Q: How does a small binder grip exposed tryptophans and leucines when charged side chains lie among them? That is the problem posed by this site on an ATP-grasp domain-containing protein from Pseudomonadota.

Target: MITKIPVVVVGGSANALGVLRSLPHCDLHLLCDSEQAPAWHSRWGQKHRSTDTKAPTVVDELMQLASRVSGGKPVLLLTEEKTVVQVSAARERLAPFYHFVFCDPAMLLALQSKSGFQQLANQVGAAIPQGRILTKLGDLALIEDLNYPCVFKPLEQNEAYGRRFKKAYKVGSAAEVASLYPAIAAVMPQMIVQEWLEGADSDIYFCLAYFDAQGKLVSSFTGRKIRSWPLQVGGTASCTAAPEAAAELTEKTVKFCQAIGYIGQMGMEFKYDAHRGGFYMIEPTVGRTDYQHEIATLAGNNVLAAMVDSLAGKPLVHAAAPQNTFSKKVVWYDEIADANALANGGSNVLFLDYQRVAAVWRWSDPTPGLMSLWRRLKRKLS

Starting minibinder: MKQKMLDIIDEIYEMAKEYLPGDKLLEEMYEEAKELIRNAPDGQEELAAELQRILDMYKEQRR

Co-folded model of the target and the binder:
Amino acid sequence: MITKIPVVVVGGSANALGVLRSLPHCDLHLLCDSEQAPAWHSRWGQKHRSTDTKAPTVVDELMQLASRVSGGKPVLLLTEEKTVVQVSAARERLAPFYHFVFCDPAMLLALQSKSGFQQLANQVGAAIPQGRILTKLGDLALIEDLNYPCVFKPLEQNEAYGRRFKKAYKVGSAAEVASLYPAIAAVMPQMIVQEWLEGADSDIYFCLAYFDAQGKLVSSFTGRKIRSWPLQVGGTASCTAAPEAAAELTEKTVKFCQAIGYIGQMGMEFKYDAHRGGFYMIEPTVGRTDYQHEIATLAGNNVLAAMVDSLAGKPLVHAAAPQNTFSKKVVWYDEIADANALANGGSNVLFLDYQRVAAVWRWSDPTPGLMSLWRRLKRKLS
Amino acid sequence: MKQKMLDIIDEIYEMAKEYLPGDKLLEEMYEEAKELIRNAPDGQEELAAELQRILDMYKEQRR
Repeated sequence: MITKIPVVVVGGSANALGVLRSLPHCDLHLLCDSEQAPAWHSRWGQKHRSTDTKAPTVVDELMQLASRVSGGKPVLLLTEEKTVVQVSAARERLAPFYHFVFCDPAMLLALQSKSGFQQLANQVGAAIPQGRILTKLGDLALIEDLNYPCVFKPLEQNEAYGRRFKKAYKVGSAAEVASLYPAIAAVMPQMIVQEWLEGADSDIYFCLAYFDAQGKLVSSFTGRKIRSWPLQVGGTASCTAAPEAAAELTEKTVKFCQAIGYIGQMGMEFKYDAHRGGFYMIEPTVGRTDYQHEIATLAGNNVLAAMVDSLAGKPLVHAAAPQNTFSKKVVWYDEIADANALANGGSNVLFLDYQRVAAVWRWSDPTPGLMSLWRRLKRKLS
Repeated sequence: MKQKMLDIIDEIYEMAKEYLPGDKLLEEMYEEAKELIRNAPDGQEELAAELQRILDMYKEQRR
């Protein structure tokens, strides 16, 4: 009898659905807080109800669920940022019940904050959009070494400021800030000057990686956005593989993670800025899958299967060459978000020679999409 | 227009049944969808176009 690796996935969105669909060879269990969520209706995985996957009570639910899982200690996969916070805080309680690898608790929390990430990135010399805080006229010296253009804006909302000055300024030089700041400082001296990365949503890239408990890179995939929703500020509406950037972005991700001693799951977001001539690190996703992670599986690089094998202490059957393998031309898209981006002036690039694969609707797992359709018909026609 | 929507639903059902043979929930959803459409008010041109786009998306994903 072949014993499948038991895996518990926490969440319900298209993120969790993509995890289930990447691991059909495992003994899958889903802990989900809504029967309305698409992952709840997947053919993959035994379903277990949580009261709230993001609340502290998820820890007790996971301990109880582990007692119902057969076939050994399960691998734990998280899909929601707040769930990562709860599990990490309780890692000593959960370690007897689940296989997982997280970085140090303080590092995890630091990486989840903008300022903490910027501090760690600066300590190791990673390329990020630099920022400086002004609180007085003498601080104007601090912005001379920034690479312009920059955004110049209040550190916090201020009513007196908003009545007299712009919400934000795009500035081309330190001299331009110096010309604006004296009048601003009389009202609201706490300002930030931060390097402005130019480019479209399609200049956003990501590297999905897993580092084992010894800090060794086990698996990696590099992709790029096609569209965001909401435009310019939102998450991935559509994406594809980015083999043209894979070597560089994997190297940058590995160098950063090694320099800070990172272990576990890492999704590093980059933005390419043609004027500055390079990639800048923007934001890490730590301890969980990125929303669009299934693009790696669809492109022929099942980074999650390699991660699961590693976590379970099994031979790396899917990991023989799990780093940056691109065997299929595919676009992953969120059906609703991508349609919204297209309808509201987003890029209209379609990748017509690629297979387009919807995040939710899938013939081999049709119930999530059918439930969405059925609910839509009921809303329109009843 | 109702017949066009019913034909689309029939086609979606036949494609889904290939992967979900004998699935009780699929059968219930199919029958309810047909009943909703049969009882729909006239003037559902926008819904019919939306259903056609969904069917086209499903066909693009061929097995």

A: It has to cover greasy surface while leaving those charges either partnered or in water. All structures and binding outcomes here are computed by a model rather than measured. Residues 1 to 63 belong to the three-helix binder, and those in the 300s to the target. Each variant is built on and compared with the reference, the best design so far.

Q: What happens with L20I, L51Q and Y58E together?

A: Computed binding drops sharply. Originally, loop residue L20 touches P366, while on helix 3, L51 meets L377 and Y58 lies against W361 and W363. The variant cannot be placed reliably. Losing nonpolar cover is a plausible cause, but no single replacement can be blamed.

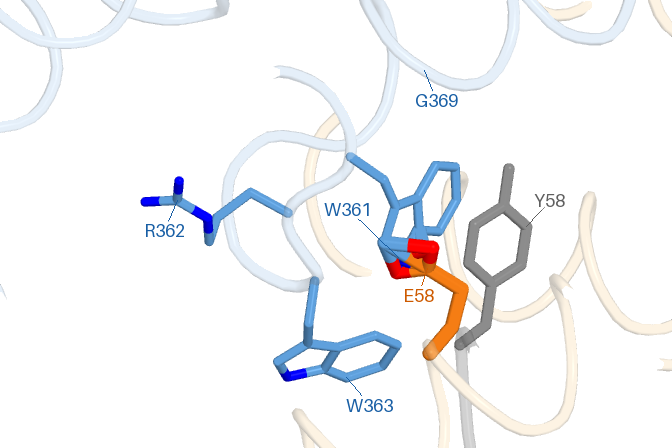
Y58E is shown near W361, R362 and W363, with the old side chain gray, the new one orange and target residues blue. These views use one predicted model apiece and draw its polar contacts as dashes; some don't hold up in repeat predictions, and the text doesn't count them.

Q: And M29E, in helix 2?

A: Predicted binding is reduced. Methionine covers L370, M371 and W374; glutamate gives up L370 and forms a salt bridge with K378. That pairing and new contacts elsewhere apparently cannot offset placing a charge on a nonpolar patch.

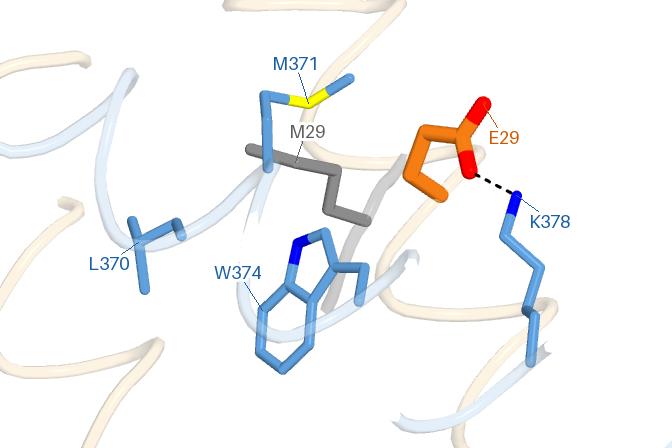
M29E is shown with target L370, M371, W374 and K378.

Q: What does L51M do?

A: Predicted affinity increases, making this the reference. Position 51 still rests against L377, and binder L25 now reaches M371. Flexible methionine may let the helices settle better while keeping the contact nonpolar.

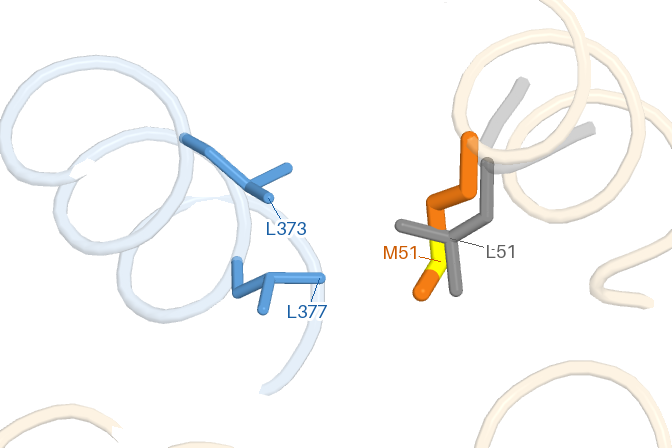
L51M appears beside target L373 and L377.

Q: How about L25D, L36M and I54F?

A: That variant badly underperforms in silico. On helix 2, D25 loses M371, although M36 adds W374 and L377 to its contacts with K378 and L381. On helix 3, position 54 moves from W361 to L373. Elsewhere, M29 leaves L370, E32 loses its salt bridge to K378, and E50 stops resting against R376. The new charge or extra bulk could be shifting the fit.

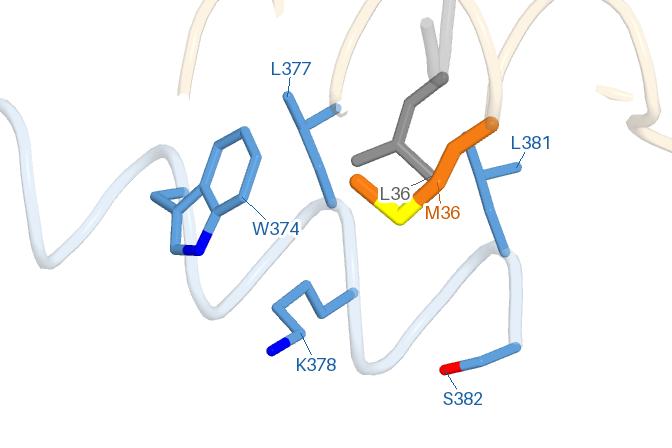
L36M is drawn with target W374, L377, K378 and L381.

Q: What comes of E32D?

A: Computed binding goes up, and D32 joins M51 in the reference. The shorter acid on helix 2 still touches and hydrogen-bonds to W374, but drops the salt bridge to K378. That bridge seems dispensable, though the contacts do not explain the gain.

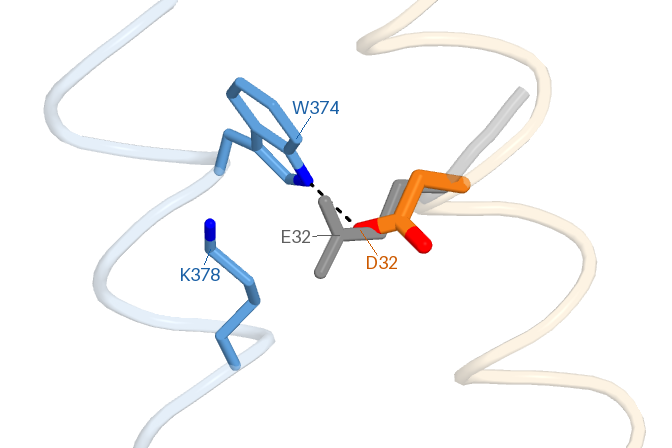
E32D is shown beside target W374 and K378.

Q: And R62F, near the binder's C-terminus?

A: It is predicted to diminish binding greatly. The loop arginine only grazes W363, whereas phenylalanine settles against it, and binder A16 loses its contact with that tryptophan. The new ring may disturb how helix 1 sits.

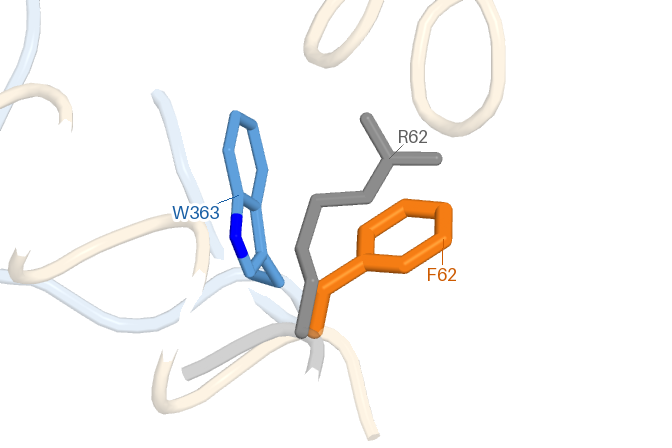
R62F appears with target W363.

Q: How does L47V fare?

A: Predicted affinity decreases steeply. This helix 3 leucine spans L377, K380 and L381, but valine misses L377. The contact between A16 and W363 and the D32 hydrogen bond also disappear. Shorter reach probably matters, and valine is also less suited to helices.

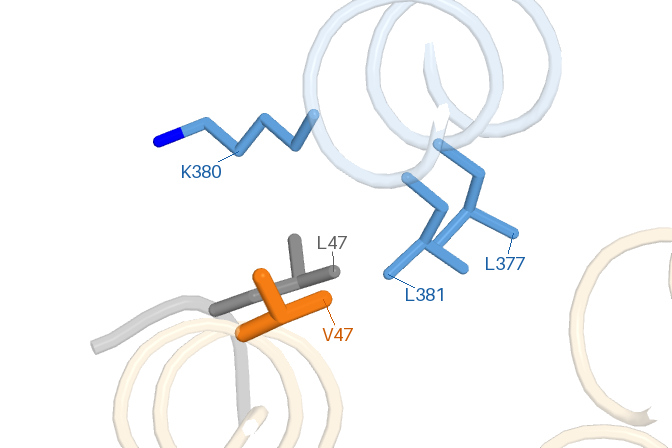
L47V is drawn with target L377, K380 and L381.

Q: What about D32L, M57N and Y58F?

A: Computed binding goes far down, and no dependable bound arrangement emerges. Leucine cannot supply D32's side-chain hydrogen bond to W374. Asparagine is shorter and more polar than M57, which touches Y333, E335 and W361, and phenylalanine lacks Y58's hydroxyl. Their effects cannot be separated.

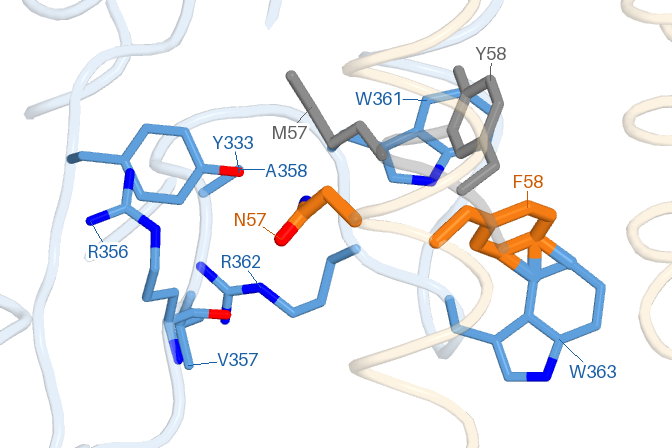
Y58F and M57N are shown near target Y333, W361 and W363.

Q: And A33S, A48L and Y58R?

A: Together they are predicted to boost binding, and all three enter the reference. Position 33 still only brushes W374 and L377, and 48 makes no lasting target contact. R58 trades tyrosine's packing against W363 and L370 for a salt bridge with E335, keeping the W361 contact and the backbone hydrogen bond to W363. Binder Q61 gains hydrogen bonds to Y333 and W361, while A16, I54 and M57 lose tryptophan contacts. This polar network is a plausible explanation, though no replacement is tested alone.

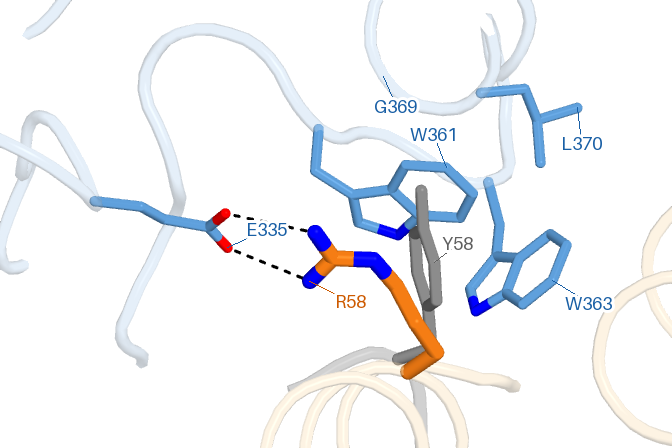
Y58R appears with target E335, W361, W363 and L370.

Q: What do M57F, R58Y and Q61K do?

A: Predicted binding is reduced. F57 meets W361 and Y58 recovers its earlier packing, but the E335 salt bridge goes. K61 hydrogen-bonds to the backbone of R356 instead of Y333 and W361. Added aromatic contact seemingly fails to replace the polar network.

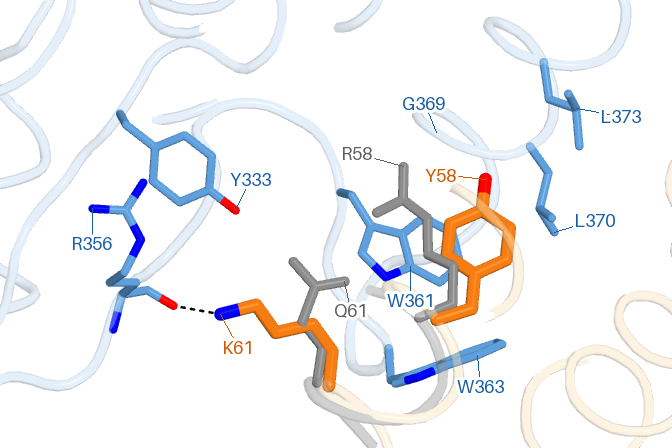
R58Y and Q61K are drawn near target Y333, R356, W361 and W363.

Q: How about D32S, A40S and Q61M?

A: Predicted affinity decreases sharply. S32 preserves the interactions with W374, and loop residue S40 still touches L381. M61 lies against A358 and W361 without glutamine's hydrogen bonds. That is the clearest loss, although either serine may contribute.

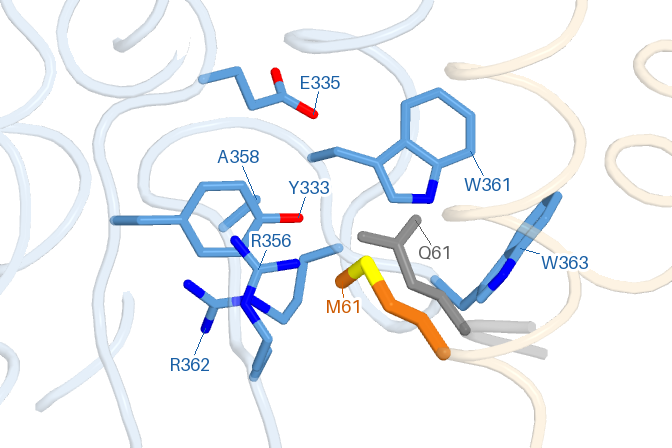
Q61M is shown near target Y333, A358 and W361.

Q: What happens with E28I?

A: It underperforms in silico. Both side chains touch W374 from helix 2. Elsewhere, Y13 gains L370 and M57 gains Y333, while Q61 stops packing against W361. These contacts offer no clear explanation.

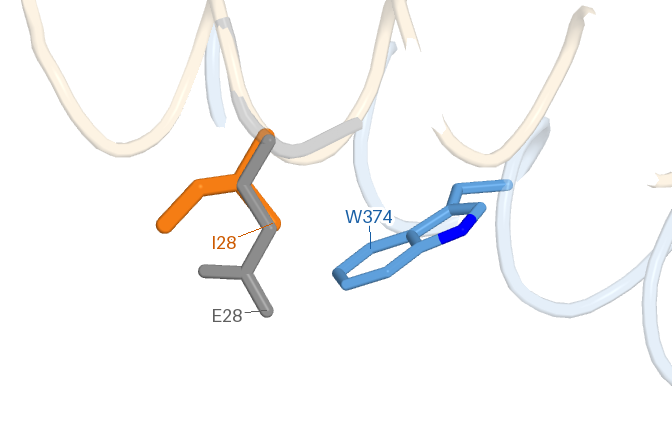
E28I appears beside target W374.

Q: And M15A with R58Y and Q61K?

A: Computed binding goes down by a large margin. A15 on helix 1 still touches W363, but offers less surface. Y58 contacts W361 and W363, and K61 contacts W363, at the expense of the E335 salt bridge and glutamine's hydrogen bonds. The loss exceeds that of the same pair with M57F, so M15's bulk may matter, though the variants also differ at 57.

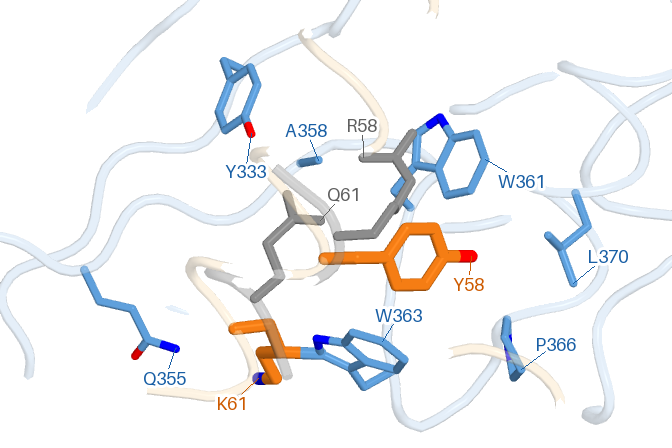
R58Y and Q61K are shown near target Y333, W361 and W363.

Q: What comes of L36F, I37V and Q61K?

A: Predicted binding is greatly reduced, with no trustworthy placement to inspect. In the reference, L36 fits against L377, K378 and L381, and I37 skims L381. A rigid ring might crowd that spot, but lysine also replaces Q61, so the cause remains open.

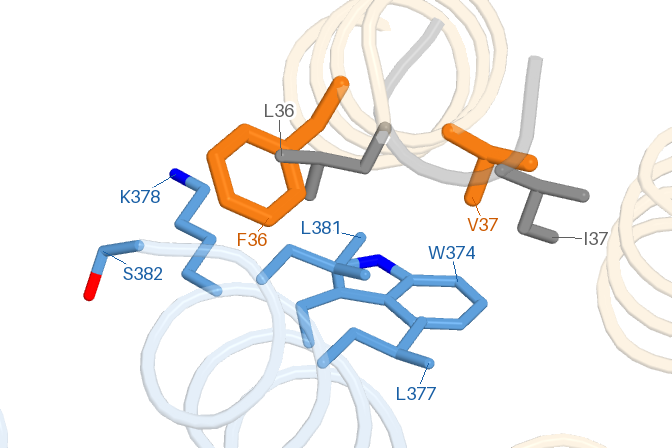
L36F and I37V are drawn with target W374, L377, K378 and L381.

Q: How does M29G fare?

A: Predicted affinity decreases markedly. Glycine loses L370 and M371 and scarcely reaches W374, and neighbouring E28 and D32 lose W374 too. Removing the side chain probably hollows out this patch and may loosen helix 2.

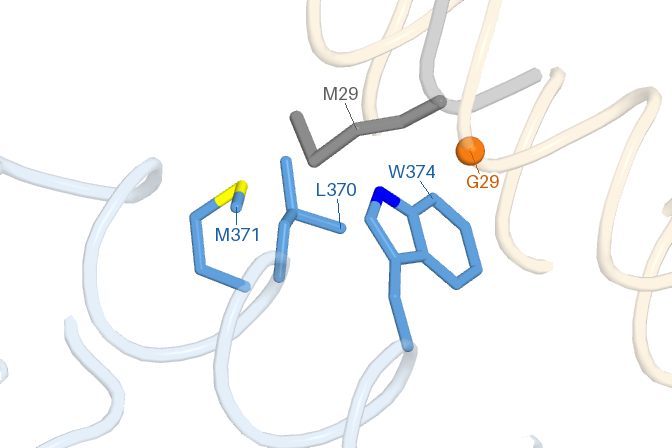
M29G appears with target L370, M371 and W374.

Q: Which design comes out best overall?

A: The one carrying E32D, A33S, A48L, L51M and Y58R, which far outperforms the starting design in silico.

Its sequence: MKQKMLDIIDEIYEMAKEYLPGDKLLEEMYEDSKELIRNAPDGQEELLAEMQRILDMRKEQRR

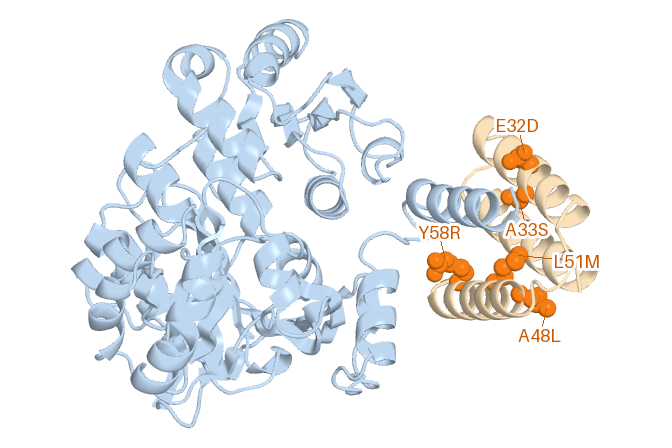
The whole final complex has the target in pale blue, the binder in pale orange and side chains that differ from the start as orange spheres.

Q: What does this target want from a binder?

A: The predictions favor long nonpolar side chains along the target's helix: methionine at 29 over L370, M371 and W374, leucine at 47 reaching L377 and L381, and methionine at 51 against L377. Beside W374, they prefer aspartate to glutamate at 32 and glutamate to isoleucine at 28. Single replacements support each of these choices.

Combined replacements suggest, less firmly, keeping M15 on W363, L20 on P366, L25 on M371 and L36 near L381. Around W361 they favor polar partners, with R58 pairing with E335 and Q61 hydrogen-bonding to Y333 and W361.

The predictions argue against an acid or glycine at 29, a shorter side chain at 47 and phenylalanine at 62. Even on this tryptophan-rich surface, a greasier side chain does not reliably improve predicted binding.